# Side-chain changes in a nanobody against a plasmid maintenance system killer protein

The surface covered by the nanobody (VHH) comprised the N-terminal segment of the target, a bacterial plasmid maintenance system killer protein, together with neighboring helices and a patch near the C terminus. All structures and outcomes described here were computed, and none was measured.

Target sequence: MIQSFRSKETAKIFEGRFSRKFPRDIQQRALNKLRLIASVTQLETLKVPPSNHLEALRGDRTGQHSIRINQQWRICFIWKDGNAHDAEIIDYH

Starting nanobody: QLQLVESGGGLVQAGGSMRLSCAASRNIALMIVGWHRQAPGKQRELVAKILFDVTNYADSVKGRFTISRDNTKNTVYLQMNSLKVEDTAVYYCAAKDVVEKEDYWGQGTQVTVSS

Predicted structure:
Amino acid sequence: MIQSFRSKETAKIFEGRFSRKFPRDIQQRALNKLRLIASVTQLETLKVPPSNHLEALRGDRTGQHSIRINQQWRICFIWKDGNAHDAEIIDYH
Amino acid sequence: QLQLVESGGGLVQAGGSMRLSCAASRNIALMIVGWHRQAPGKQRELVAKILFDVTNYADSVKGRFTISRDNTKNTVYLQMNSLKVEDTAVYYCAAKDVVEKEDYWGQGTQVTVSS
Repeated sequence: MIQSFRSKETAKIFEGRFSRKFPRDIQQRALNKLRLIASVTQLETLKVPPSNHLEALRGDRTGQHSIRINQQWRICFIWKDGNAHDAEIIDYH
Repeated sequence: QLQLVESGGGLVQAGGSMRLSCAASRNIALMIVGWHRQAPGKQRELVAKILFDVTNYADSVKGRFTISRDNTKNTVYLQMNSLKVEDTAVYYCAAKDVVEKEDYWGQGTQVTVSS
């Protein structure tokens, strides 16, 4: 389950509301990916579908994971005890 | 402030069914709402939780209990089937705001399962 969101705008997408902070054409896909993260109990499950490109992050985001919305946009989160924390939609070029 | 009011508890025979309700004083769409229980002399344990349409259950209740929500009524339900004496406890409704990270608790409702 998602235990927290890092931003109100990401939480708004999860609620199914339109956000002016993100491109219109990614918002349904972002919602679908957030629902997937919320539904899994094991991190490895997010390797499917392979287009998620589940990745452990480095540098300033060490301890976080990401899955892709598309080639540019990702969802970042901390994974702990079967839950996602501080979920955030980011521009990751 | 969020107020949570539980209802539906009481006495039931083993093998029976009961439905608990948790009515919230405001919108709960971005809240993890769940049920915890505490039997005499035991630690409080999670029973079930729901966020949007995603649910989790304790292993001891899987297949017997169902959590659901009605956003038009700001209400979360726990349908309890095939009740066992071991399910006897005080059941608490709890909510967590996933943006503000605030926790809220109801006062609890007694469920007693007799053999």

Residues were numbered sequentially along each chain, without an antibody numbering scheme. Each design was made from and compared with the current lead, initially the starting nanobody.

## 1. Leu30Lys + Lys96Arg

Leu30Lys + Lys96Arg gave a large predicted gain and became the current lead. In CDR1, Leu30 had rested against target Ala11 and Glu15, whereas lysine formed a salt bridge with Glu15, despite the nearby positive charge of target Arg17. In CDR3, Lys96 had only grazed target Gln3, while arginine lay against it and hydrogen-bonded to its backbone. Binder Lys49, Asp53 and Asn56 also gained polar contacts. Neither change could be credited alone.

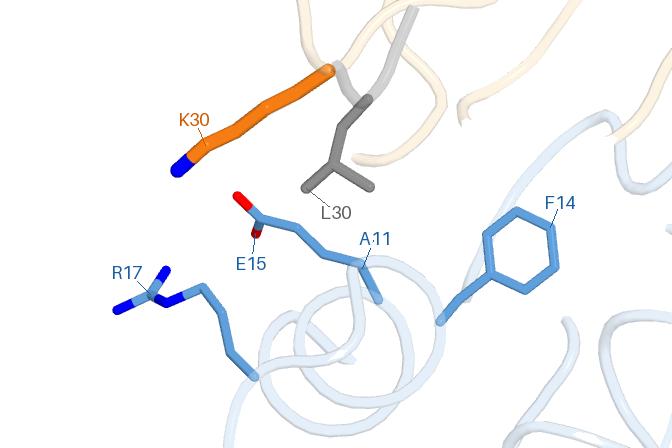
Leu30Lys beside target Ala11, Glu15 and Arg17, with the old side chain gray, the new one orange and target residues blue. These views use one predicted model apiece and draw its polar contacts as dashes; the text goes by what most predictions agree on, which may be fewer bonds.

## 2. Val54Ile

Val54Ile left predicted binding essentially unchanged and was not retained. Both CDR2 side chains contacted target Met1, Ala38 and Ser39. Isoleucine exchanged target Arg35 for Phe14, and binder Asn56 lost its contacts, so the extra carbon apparently offered no net benefit.

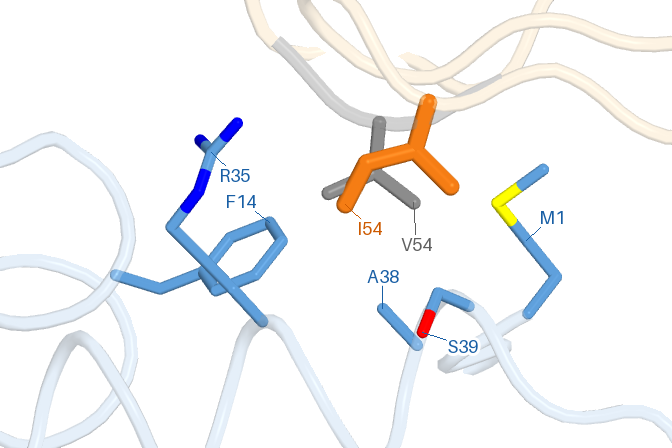
Val54Ile among target Met1, Phe14, Arg35, Ala38 and Ser39.

## 3. Glu100Asp

Glu100Asp was about equivalent by the score and was set aside. This CDR3 glutamate only brushed target Lys8 in the current lead, and the shorter aspartate had no stable partner. There was probably little to lose.

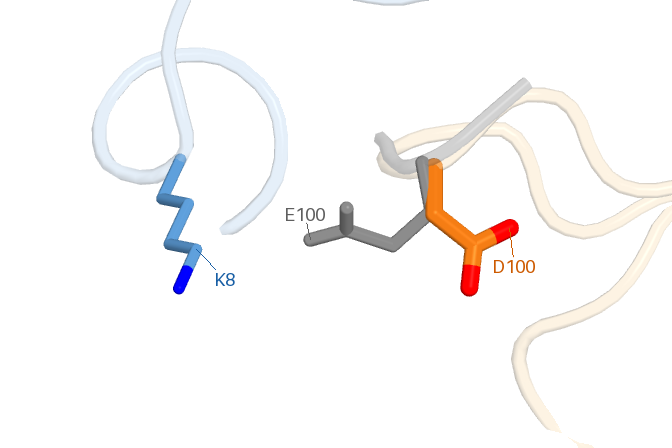
Glu100Asp near target Lys8.

## 4. Lys30Gly

Lys30Gly was predicted to impair binding greatly, so lysine stayed. Glycine removed the salt bridge and side-chain contact with target Glu15, and binder Asn56 lost its contacts too. Pairing with Glu15 seemed to outweigh any repulsion from target Arg17, although glycine may also have loosened the loop.

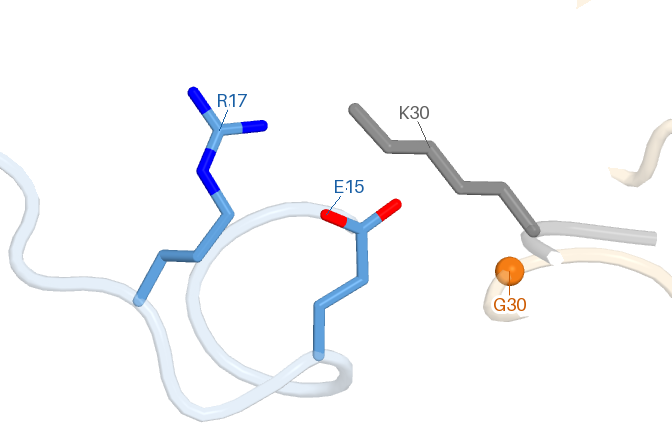
Lys30Gly with target Glu15 and Arg17.

## 5. Leu51Tyr + Asn56Thr

With Leu51Tyr + Asn56Thr, the modelled interface deteriorated sharply, and both CDR2 changes were dropped. Tyrosine kept leucine's contacts with target Met1 and Phe14 and added Phe5. Threonine lost asparagine's hydrogen bonds to the backbone of target Met1 and Ala38, merely skimming the surface. Crowding by the ring, the missing bonds or both could have been responsible.

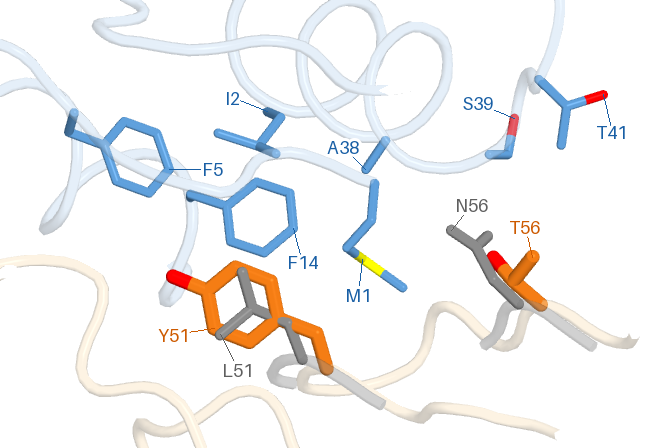
Leu51Tyr + Asn56Thr with target Met1, Phe5, Phe14, Ala38 and Thr41.

## 6. Val98Tyr

Val98Tyr was inferior by the score and was not kept. Valine, in CDR3, had lain against target Gln3 and Phe5, sharing a main-chain hydrogen bond with Phe5. Tyrosine still touched Phe5 and hydrogen-bonded to target Glu15, but lost the Gln3 contact and the main-chain bond. Valine's preference for an extended backbone may have supported that pairing.

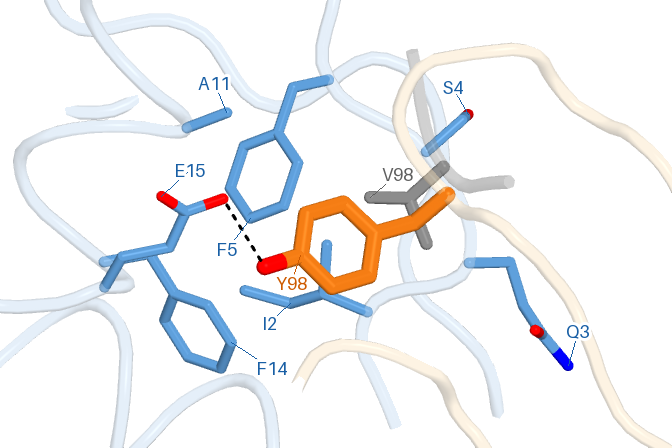
Val98Tyr with target Gln3, Phe5 and Glu15.

## 7. Arg96Tyr

Arg96Tyr produced a large predicted loss and was discarded. Tyrosine remained against target Gln3 but lacked arginine's hydrogen bond to its backbone. The main-chain bond between binder Val98 and target Phe5 also vanished, as did the contact of binder Lys101 with target Ser4. Arginine may therefore have helped align CDR3 along the target's N-terminal segment.

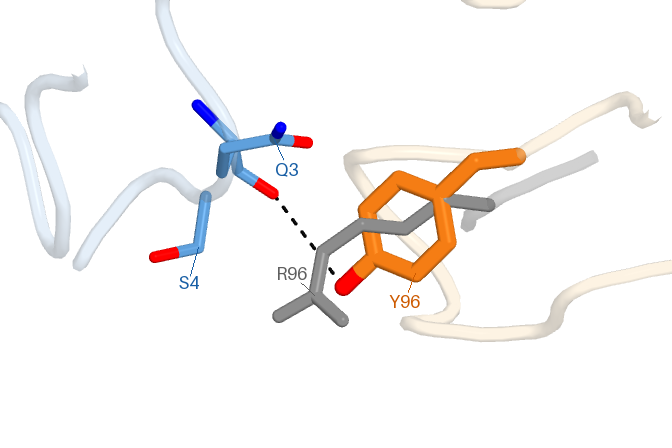
Arg96Tyr beside target Gln3 and Ser4.

## 8. Ile32Leu

Ile32Leu was predicted to improve binding and was carried forward. Both isomers contacted target Met1 and Gln3 from CDR1, while binder Asn56 and Arg96 each lost an interaction. The contacts did not explain the gain, though leucine's branching may have fitted more comfortably.

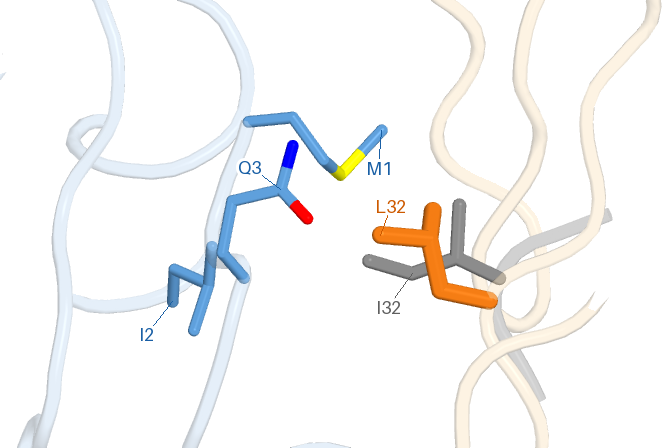
Ile32Leu with target Met1, Ile2 and Gln3.

## 9. Leu32Ser + Val98Tyr

Leu32Ser + Val98Tyr was far inferior by the score, leaving the current lead in place. The small, polar serine lost target Gln3 and scarcely reached Met1. Tyrosine again traded the main-chain bond with target Phe5 for a hydrogen bond to Glu15, and binder Val99 lost contact with target Lys8. The loss exceeded that of Val98Tyr alone in the earlier lead, suggesting that nonpolar bulk at position 32 mattered.

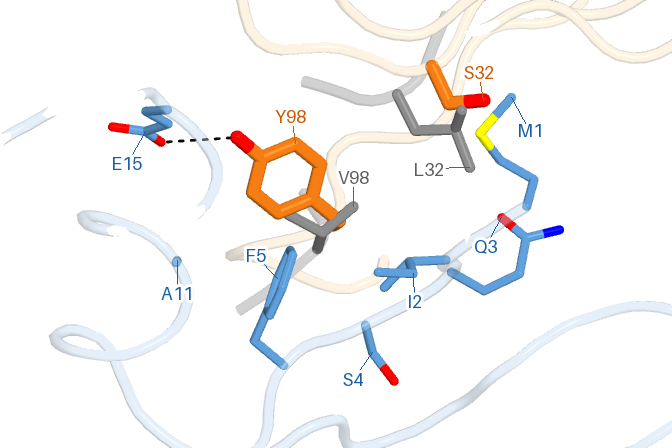
Leu32Ser + Val98Tyr with target Met1, Gln3, Phe5 and Glu15.

## 10. Lys101Arg

Lys101Arg made no appreciable difference to predicted binding, and lysine was kept. Either CDR3 residue lay against target Ser4 and formed a salt bridge with Asp86, so either positive group appeared sufficient.

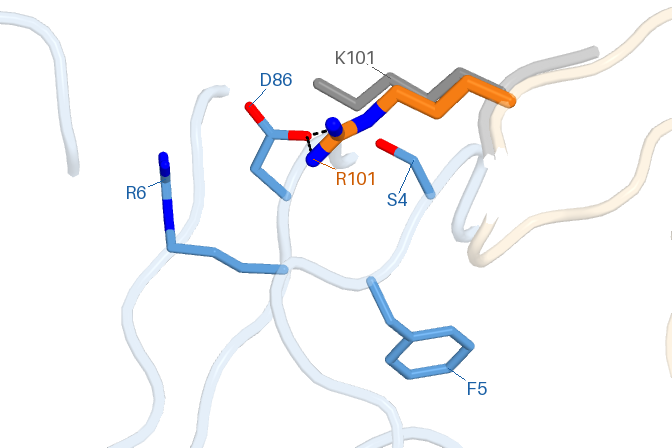
Lys101Arg near target Ser4 and Asp86.

## 11. Val54Ser + Val98Asn

A large predicted loss followed Val54Ser + Val98Asn, and neither change was adopted. Binder Val54 had contacted target Met1, Phe14 and Ala38, and binder Val98 had met target Gln3 and Phe5. The altered nanobody could not be placed reliably, so its contacts were unknown. Making both sites polar plausibly removed hydrophobic support, but their effects could not be separated.

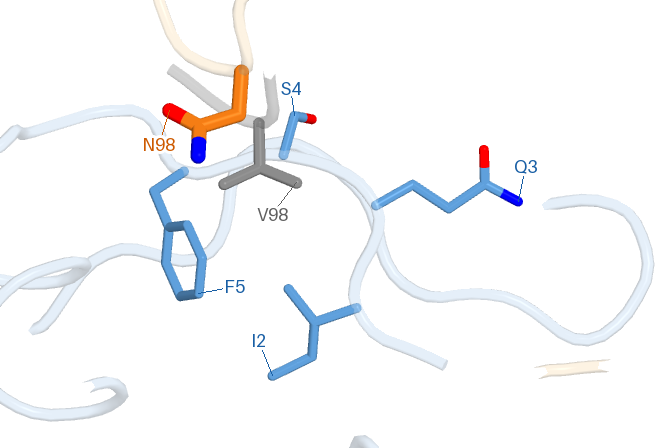
Val98Asn with target Ile2, Gln3, Ser4 and Phe5.

## 12. Leu51Phe

Leu51Phe was predicted to impair binding and was rejected. Like tyrosine, phenylalanine reached target Phe5 in addition to Met1 and Phe14. Both designs with a ring here fared worse despite the added contact, suggesting that the site accommodated the smaller leucine more readily.

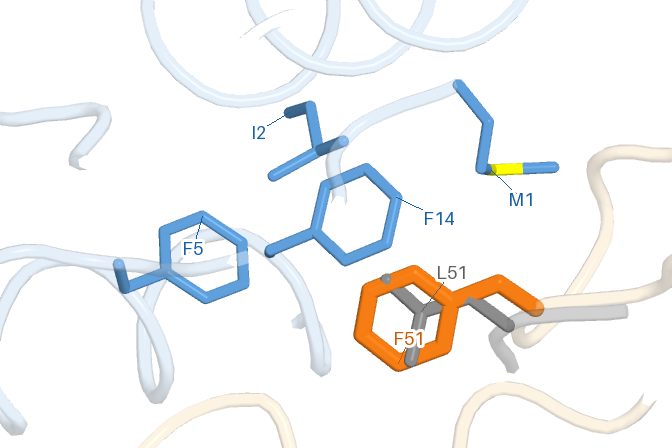
Leu51Phe among target Met1, Phe5 and Phe14.

## 13. Val99Glu

The modelled interface deteriorated with Val99Glu, so valine remained. This CDR3 valine had leaned on target Lys8. Glutamate contacted target Ala11 instead and formed no salt bridge with the lysine, perhaps leaving its charge uncompensated at the interface.

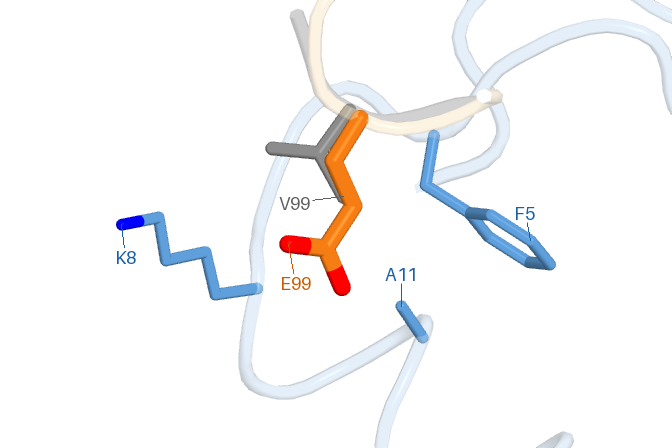
Val99Glu with target Phe5, Lys8 and Ala11.

## 14. Asn56Ile

Asn56Ile was superior by the score and became the current lead. Asparagine had touched target Met1 and hydrogen-bonded to its backbone. Isoleucine gave up that bond but spanned target Met1, Ser39 and Thr41, and the broader packing probably more than compensated.

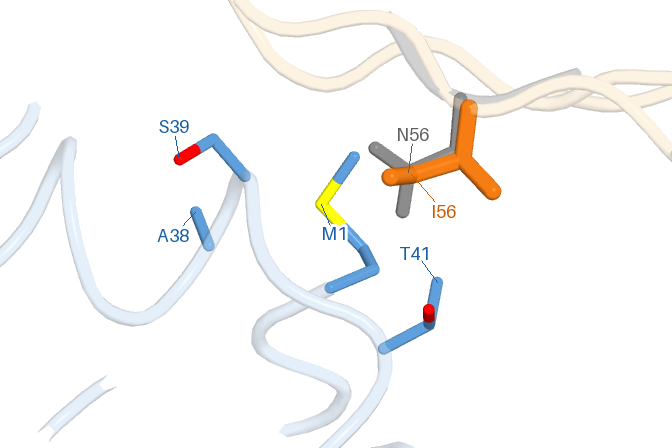
Asn56Ile with target Met1, Ala38, Ser39 and Thr41.

## 15. Leu32Gln

Leu32Gln brought a predicted loss and was not retained. Glutamine kept the contact with target Met1 and replaced leucine's packing against Gln3 with a hydrogen bond. That bond may not have repaid the cost of removing water from an amide beside methionine.

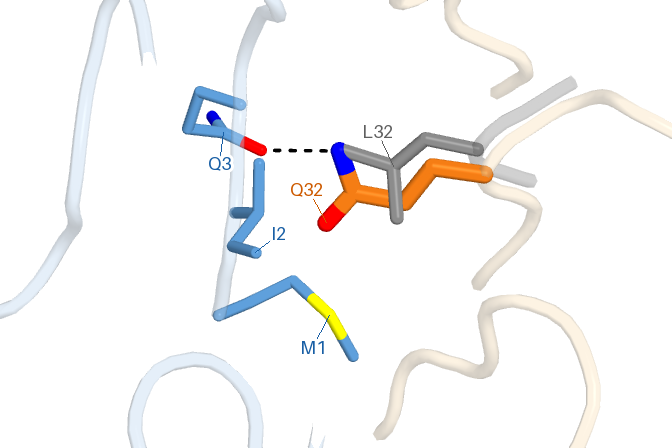
Leu32Gln beside target Met1, Ile2 and Gln3.

## 16. Thr55Ile

Thr55Ile was about neutral by the score, and the current lead stood. Neither side chain at this CDR2 position engaged the target consistently, which likely explained the indifference.

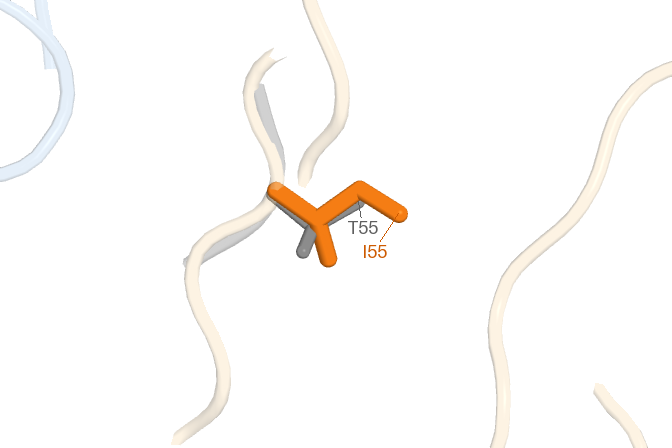
Thr55Ile, with no target residue close enough to be drawn.

## The final design and the target's preferences

Design 14 was the best overall, carrying Leu30Lys + Ile32Leu + Asn56Ile + Lys96Arg. It was far superior to the start by the score, and its interface was predicted with confidence.

Final nanobody: QLQLVESGGGLVQAGGSMRLSCAASRNIAKMLVGWHRQAPGKQRELVAKILFDVTIYADSVKGRFTISRDNTKNTVYLQMNSLKVEDTAVYYCAARDVVEKEDYWGQGTQVTVSS

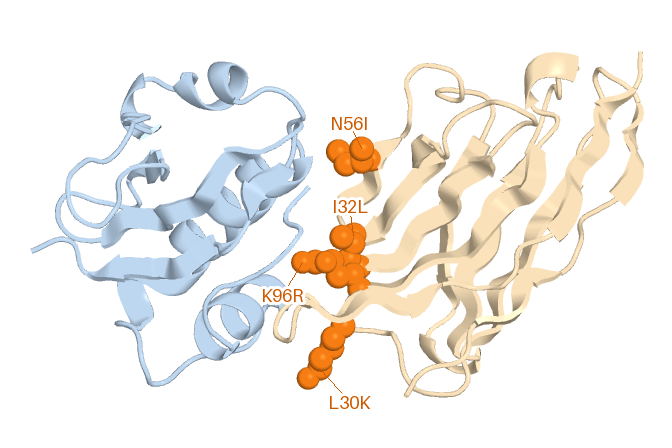
The final complex, with the target pale blue, the binder pale orange and side chains differing from the start as orange spheres.

The predictions favored aliphatic side chains around target Met1, supplied by binder Leu32, Leu51, Val54 and Ile56. They also favored hydrogen bonds to the target's N-terminal backbone, from the side chain of binder Arg96 to Gln3 and from the main chain of binder Val98 to Phe5, with binder Val99 resting against target Lys8.

Complementary charges surrounded this center. Binder Lys30 paired with target Glu15, and either lysine or arginine at binder position 101 paired with target Asp86. Binder Asp53 met target Arg35, although it was never varied, nor were the binder's contacting residues Lys49 and Phe52.

On the binder, the predictions disfavored aromatic rings at positions 51, 96 and 98, polar residues at 32, glycine at 30, glutamate at 99, and polar residues at 54 and 98 together. The changes tried at 55 and 100 mattered little. Overall, they favored a close nonpolar fit and intact backbone pairing over added bulk or an extra side-chain hydrogen bond.